# Mutating a minibinder against Staphylococcaceae dihydrofolate reductase

The target is dihydrofolate reductase from Staphylococcaceae: MGEIVAYLAMSIDGYIATDNHGVQWLEEVVGEGDNGYSEFYKTIETVVMGNRTYKWFEDNMDAYPYTDKNSYVFTRNHNIKHDDHVTFVNDDIDEFIISLKRHSTGDIWIVGGGEIVTHFMKQNLIDKYIITISPHILGTGIPLIVPGTYHKQLKLIDTQVYNQFVQVIYAK

The starting design is an 84-residue minibinder: MSSKEKLFKFLKEEVELTESEISYLKNFSSEKILERIAEIIKKSKDLEKVKEILKEGKSGGYFDPGLVFLLQSVIQKLEKAEKE

Here is the predicted structure of the unmutated complex.
Amino acid sequence: MGEIVAYLAMSIDGYIATDNHGVQWLEEVVGEGDNGYSEFYKTIETVVMGNRTYKWFEDNMDAYPYTDKNSYVFTRNHNIKHDDHVTFVNDDIDEFIISLKRHSTGDIWIVGGGEIVTHFMKQNLIDKYIITISPHILGTGIPLIVPGTYHKQLKLIDTQVYNQFVQVIYAK
Amino acid sequence: MSSKEKLFKFLKEEVELTESEISYLKNFSSEKILERIAEIIKKSKDLEKVKEILKEGKSGGYFDPGLVFLLQSVIQKLEKAEKE
């Protein structure tokens, strides 16, 4: 049975992007390799994302990137357009991802920013948090978790150093 | 073999890009950009110019930092191959 996984990079002060949604701070970190991304990507059977993330790919990329994975886009829009690479889901997303996990042998990657990660964290549906910590202080920006009144303890599974990044893997 | 096929063969064999890095370039570079790079490799193998062209493009968004990491890995391998 696959695990539901969040995979993101953040500054040491908890931001995954600048206020302008920028990632130049990640580009500044010098080093060899892809910081473990290819190994992570191999573990993924299925990608799920919100419609905002999907539209970002549509607006900013030449092509959809995850063509070798099963892909689902959560949307509340009844005017569902066609895309050969993704399946649009307009129903209860929590029930959908629980069912998907039962029938998956590989992992399910939640692709998105703090809102989708926060949603599934609150529902106790994220099995693993793979967080790559960049040697940056941003001071403000898009947080990994939307601020709120919750308190969850996680279990350390692994750590890895990639160049000047420290990757931590926490399980629920 | 088309110019693009020769480009990706060169990148795989001489620059030693991984399949993930090749797939990244195919998905995130426009046809026009790939044609420019293919001509540079065919005529001169000027890897510095190739790096400059790739740096002009978008690497990815914050919701998938791995795309950023893949582009930076490609750029670094081009730098290494140029010095050899």

The site includes a largely hydrophobic region around target Y7, L8 and A9, and further aromatic surface at target Y37, W56, F57, Y66 and W109. Target E27, E32, D34 and D62 supply negative charge. The binder presents a loop carrying Y62, F63 and D64, followed by helix 5, while helix 2 makes additional contacts.

All structures and binding effects here are computed predictions, not experimental results. Each mutant is compared with the reference, meaning the best design so far. Residues belong to the binder unless marked as the target's.

## S20->D/S30->A/D64->E/L70->V

S20->D/S30->A/D64->E/L70->V is predicted to impair binding severely. In the starting design, S20 hydrogen-bonds to target S38, S30 grazes target D62, D64 hydrogen-bonds to target Y37 and Y66, and L70 rests against target D34 and Y37. The mutant cannot be placed reliably, so its contacts are unknown. Glutamate's extra carbon could push the carboxylate out of line with the tyrosines, although any of the mutations may contribute.

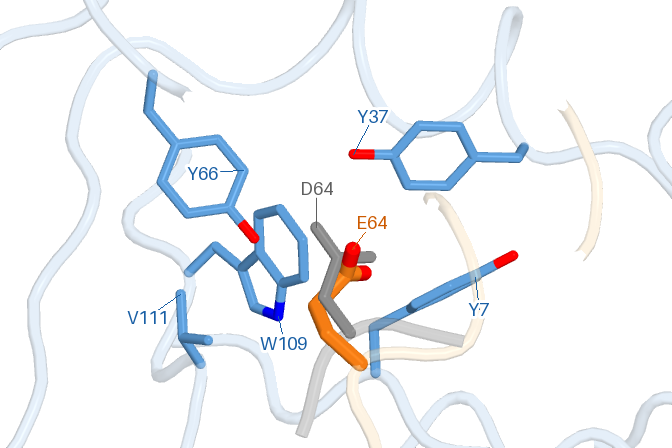
D64->E is shown with the old side chain in gray, the new one in orange, and target Y7, Y37, Y66, W109 and V111 in blue. Throughout, dashed lines are the polar contacts of just the one model drawn; the description keeps to bonds found in a majority of the models.

## S29->L/Y62->F/L70->I/K80->R

S29->L/Y62->F/L70->I/K80->R is predicted to improve binding and becomes the reference. On helix 5, R80 forms a salt bridge with target E32, where lysine had no lasting contact. K77 also meets that glutamate, and S73 gains a hydrogen bond to the backbone of target G33.

L29 only brushes target D62. F62 keeps the tyrosine's contacts except target I142, and I70 keeps target Y37 but leaves target D34. Better anchoring along the acidic loop is a plausible explanation, though this mutant does not isolate it.

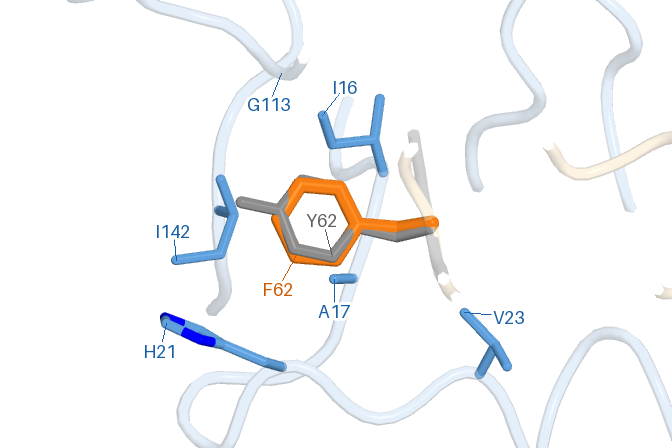
Y62->F is shown beside target I16, A17, H21, G113 and I142.

## I33->A/P65->A/G66->A

I33->A/P65->A/G66->A gives a much poorer predicted binder. In the reference, P65 opens helix 5 against target Y7, L8 and A9, G66 lightly touches target Y7 and Y37, and I33 skims target D62. No dependable complex emerges for the mutant. Removing the proline ring may cost both rigidity and packing, and there may be little room for a methyl group at position 66.

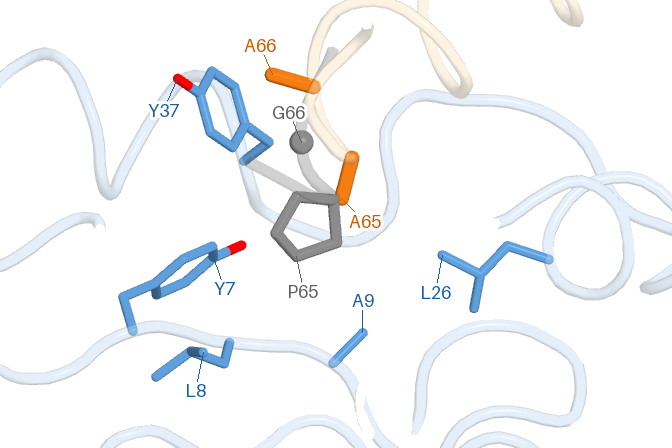
P65->A/G66->A is shown with target Y7, L8, A9, L26 and Y37.

## F28->Y/K58->T/Q72->N

F28->Y/K58->T/Q72->N leaves predicted binding about the same, so the reference stays. Y28 adds a hydrogen bond to the backbone of target P65 but loses target M61. N72 retains contact with target E27 and bonds to the backbone of target V29. Meanwhile, the shorter T58 gives up target N60, and F63 loses target G113. The new polar contacts may simply offset the lost packing.

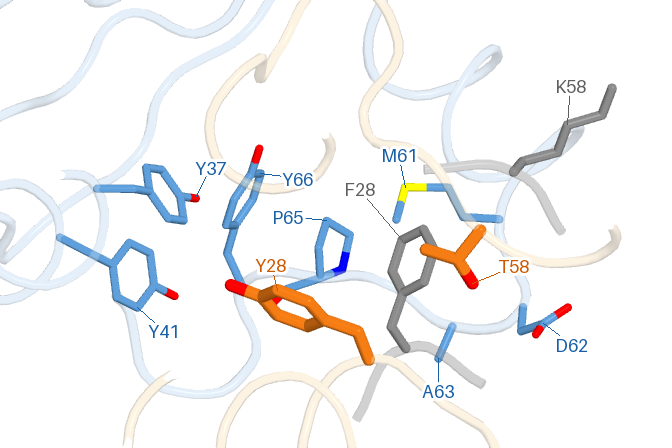
F28->Y/K58->T is shown near target M61, D62, A63, P65 and Y66.

## D64->E/G66->A/I70->D/S73->N

D64->E/G66->A/I70->D/S73->N is predicted to impair binding greatly, and its position on the target is uncertain. In the reference, D64, G66 and I70 all touch target Y37, while S73 bonds to the backbone of target G33. Aspartate at position 70 replaces hydrophobic surface with a negative charge near target D34, which is probably costly. D64->E and G66->A have each appeared in another poor combination, making them suspects without proving either responsible.

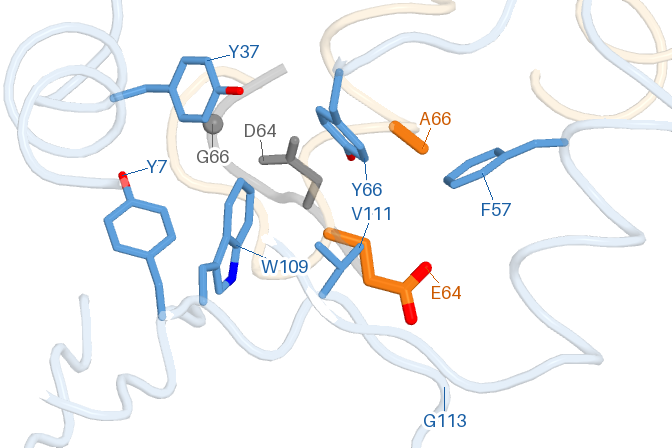
D64->E/G66->A is shown among target Y7, Y37, F57, Y66 and W109.

## K58->E/F62->L/D64->P

K58->E/F62->L/D64->P is a far poorer predicted binder. The reference loop uses K58 against target N60, F62 against target I16, A17, H21 and G113, and D64 to bond with target Y37 and Y66. Proline has no side-chain group for those bonds and restricts the backbone, while leucine lacks a flat ring. With no trustworthy pose for the mutant, these remain chemical inferences.

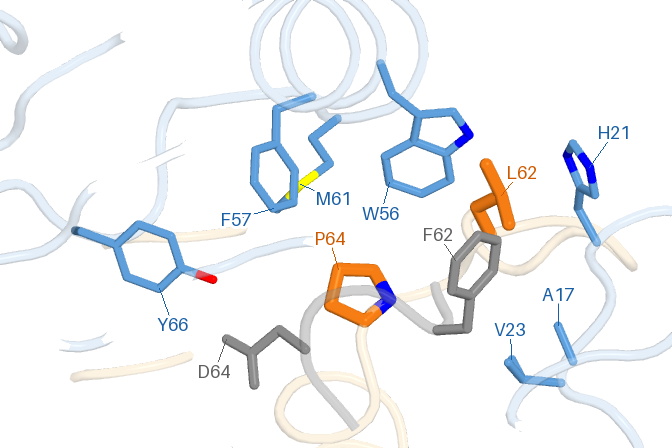
F62->L/D64->P is overlaid on the reference pose, near target A17, H21, W56, F57 and Y66.

## S30->W

S30->W alone is predicted to impair binding sharply. Like serine, tryptophan makes only glancing contact with target D62. Elsewhere, V68 gains target L26 and E27, but K58 loses target N60, F63 loses target G113, and L67 loses target Y37. The local contact does not explain the drop; perhaps the bulky ring shifts how the whole binder sits.

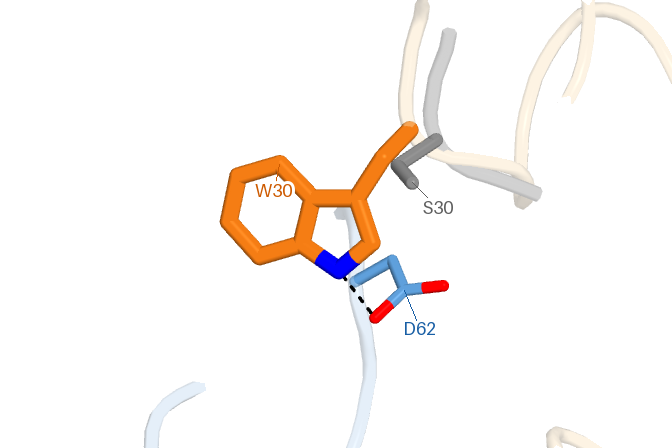
S30->W is shown next to target D62.

## S20->M/F28->Q/S73->T/K77->E

With S20->M/F28->Q/S73->T/K77->E, the design is a much poorer predicted binder and has no well-defined placement. Methionine removes the hydroxyl that bonded to target S38, and glutamine replaces a ring lying against target M61 and P65. Threonine adds a branch beside target G33, while E77 puts an acid where lysine met target E32. Lost packing and charge repulsion are both plausible, but cannot be separated.

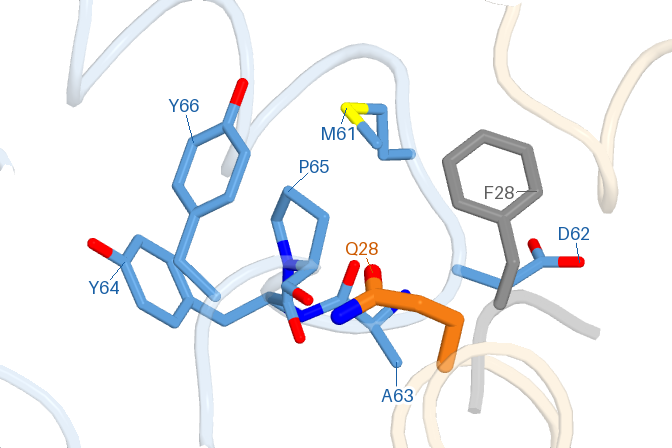
F28->Q is superimposed on the reference pose, beside target M61, D62, P65 and Y66.

## S30->E/I33->G/V68->A/K77->A

S30->E/I33->G/V68->A/K77->A is predicted to impair binding. E30 brings a like charge to the edge of target D62, G33 loses its slight contact there, and A77 no longer reaches target E32. Glycine may also destabilize helix 3. A68 settles against target L26, N27 gains a backbone hydrogen bond to target D62, and F62 picks up target I142. These gains apparently do not cover the losses, which extend to F63 on target F57 and G113, and L67 on target Y37.

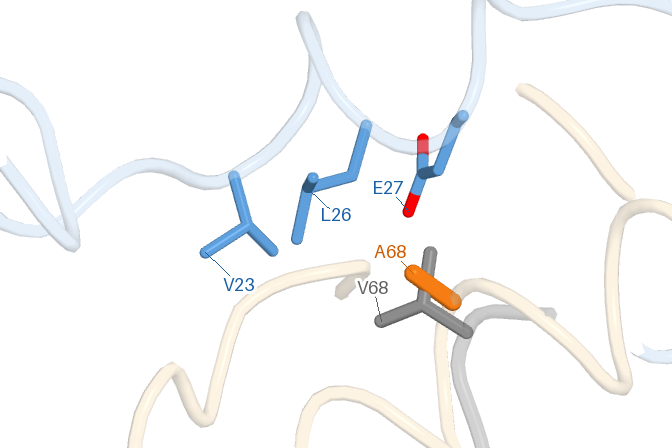
V68->A is shown with target V23, L26 and E27.

## I33->E/K58->W/P65->V/K77->R

I33->E/K58->W/P65->V/K77->R makes a far poorer predicted binder. E33 presses against target D62, suggesting repulsion. Neither W58 nor R77 holds a steady contact, whereas the lysines reached target N60 and E32. V65 preserves proline's contacts and adds target L26, so any penalty at that position may concern backbone shape more than lost contact.

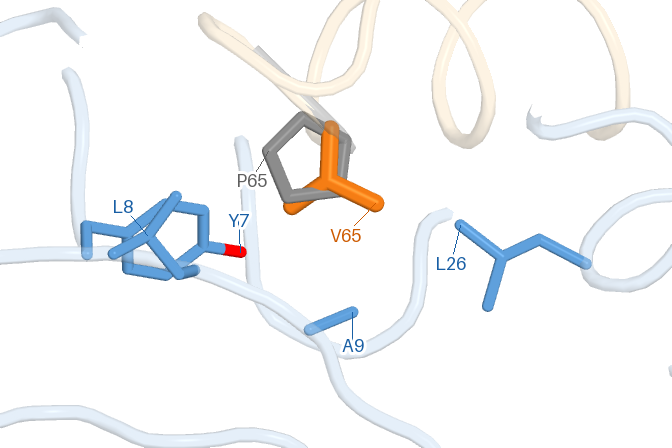
P65->V is shown against target Y7, L8, A9 and L26.

## F62->Y

The reversion F62->Y has essentially no effect on predicted binding, and the reference keeps phenylalanine. Both rings lie against target I16, A17, H21 and G113. The hydroxyl seems dispensable, which suggests that the earlier gain came from somewhere among S29->L, L70->I and K80->R.

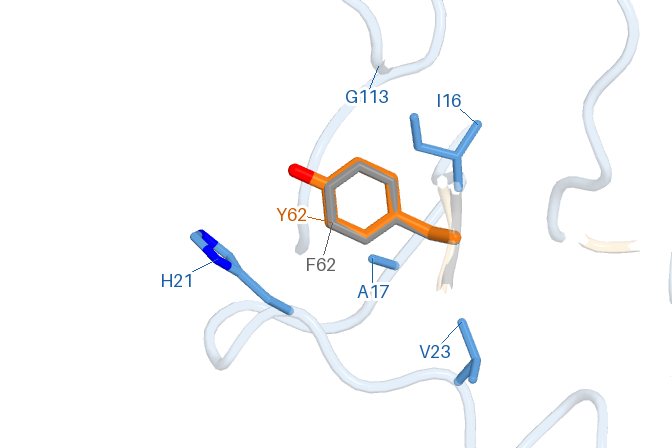
F62->Y is shown beside target I16, A17, H21, V23 and G113.

## F69->A

F69->A is a poorer predicted binder. Alanine on helix 5 still touches target D34 and N35, but cannot reach target T132 and F165 as the ring did. F62 also loses target G113, and F63 loses target F57. The phenyl ring probably helps seat the helix by spanning the gap to the target's strands.

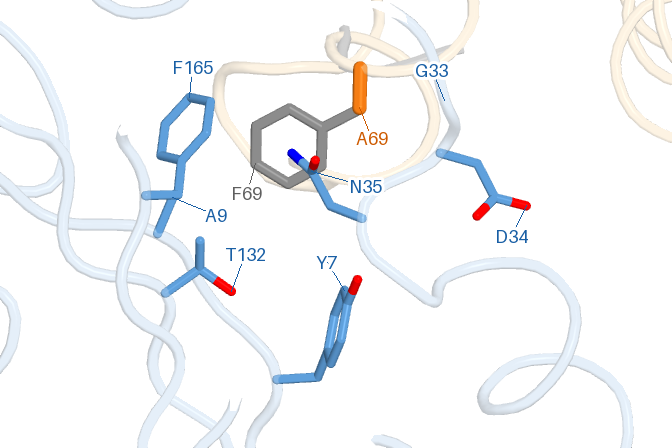
F69->A is shown with target D34, N35, T132 and F165.

## L67->M

L67->M is predicted to improve binding and is carried forward. Leucine lay against target Y37, whereas methionine reaches target W56. Its flexible, unbranched chain and polarizable sulfur probably suit this aromatic region. Other contacts adjust too: F28 gains target Y66, S30 hydrogen-bonds to target D62, F62 trades target I16 and A17 for target W56, and K58 leaves target N60.

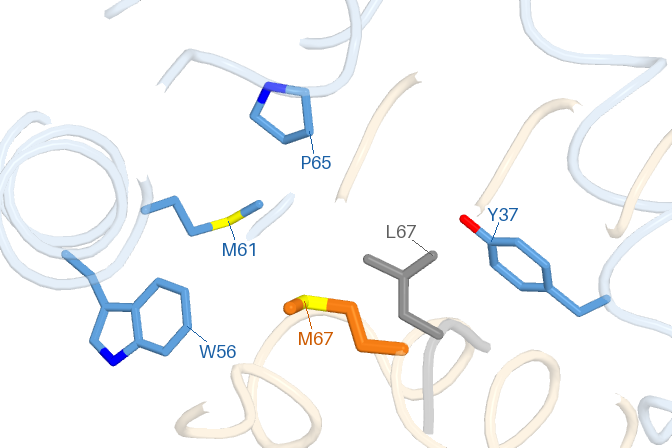
L67->M is shown among target Y37, W56, M61 and P65.

## Y24->F/N27->G/Q76->R

Y24->F/N27->G/Q76->R is a better predicted binder and becomes the reference. Q76 bonded to the backbone of target G31; R76 bonds to the backbones of both target V29 and G31, as suits a long side chain rich in hydrogen-bond donors. Position 24 has no stable contact either way, and G27 only skirts the loop around target P65, where asparagine was packed.

K58 recovers target N60 and F62 recovers target A17, while S20 loses its hydrogen bond and F28 some packing. Arginine is an appealing explanation, but the helix 2 mutations may matter too.

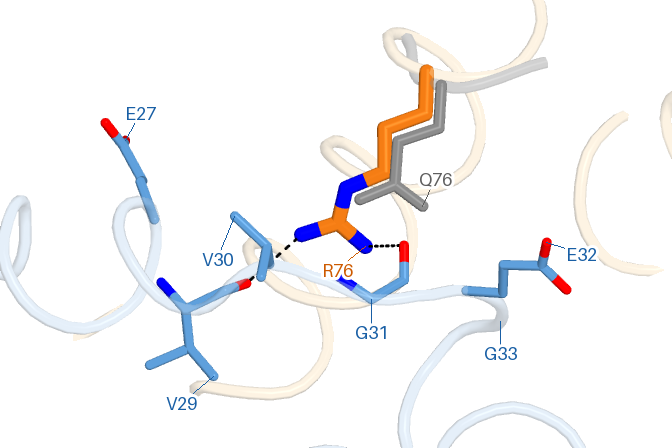
Q76->R is shown along target E27, V29, V30, G31, E32 and G33.

## F28->L/F63->M/F69->Y

F28->L/F63->M/F69->Y is predicted to impair binding substantially. L28 only grazes target M61, M63 loses target F57, and Y69 loses target T132. S20, S73 and R76 gain hydrogen bonds, although K58 loses its bond to target N60. The added polar contacts seem unable to replace well-fitted phenyl rings, but no single mutation can be blamed.

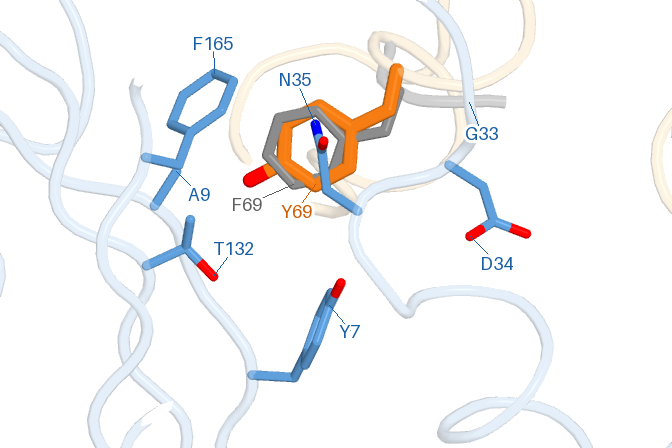
F69->Y is shown near target D34, N35, T132 and F165.

## The final design and what this target wants

The best design overall is: MSSKEKLFKFLKEEVELTESEISFLKGFLSEKILERIAEIIKKSKDLEKVKEILKEGKSGGFFDPGMVFILQSVIRKLERAEKE

It carries Y24->F/N27->G/S29->L/Y62->F/L67->M/L70->I/Q76->R/K80->R and is a far better predicted binder than the start, with a confidently modelled interface.

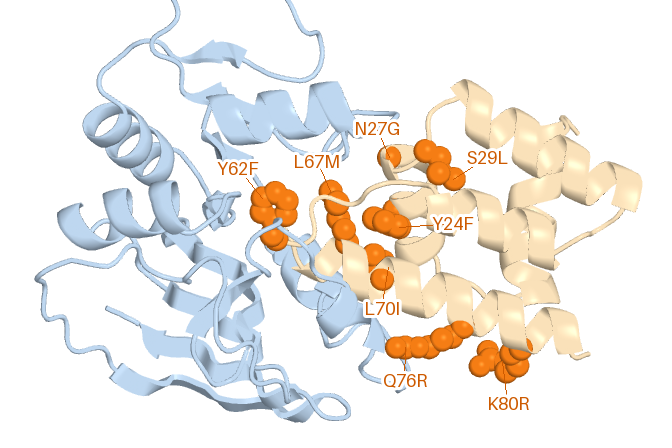
The final complex is shown with the target in pale blue, the binder in pale orange, and side chains that differ from the start as orange spheres.

The predictions favor a hydrophobic center built from the binder's loop and helix 5. Single mutations support phenylalanine over alanine at 69, reaching target T132 and F165, and methionine over leucine at 67, which finally lies against target F57, M61, P65 and Y66. Position 62 accepts phenylalanine or tyrosine.

Combined mutations give less direct support for keeping F63 against target W56 and F57, D64 bonded to target Y37 and Y66, P65 and G66 at the helix start, a ring at 28 and a hydrophobic residue at 70. Along target V29 to G33, the favored designs offer hydrogen-bond donors and positive charge through S73, R76, K77 and R80, although the R80 salt bridge is not among the final contacts.

The predictions disfavor tryptophan at 30, along with combinations that put acids beside target E32, D34 or D62, or that trade several well-packed rings for extra hydrogen bonds.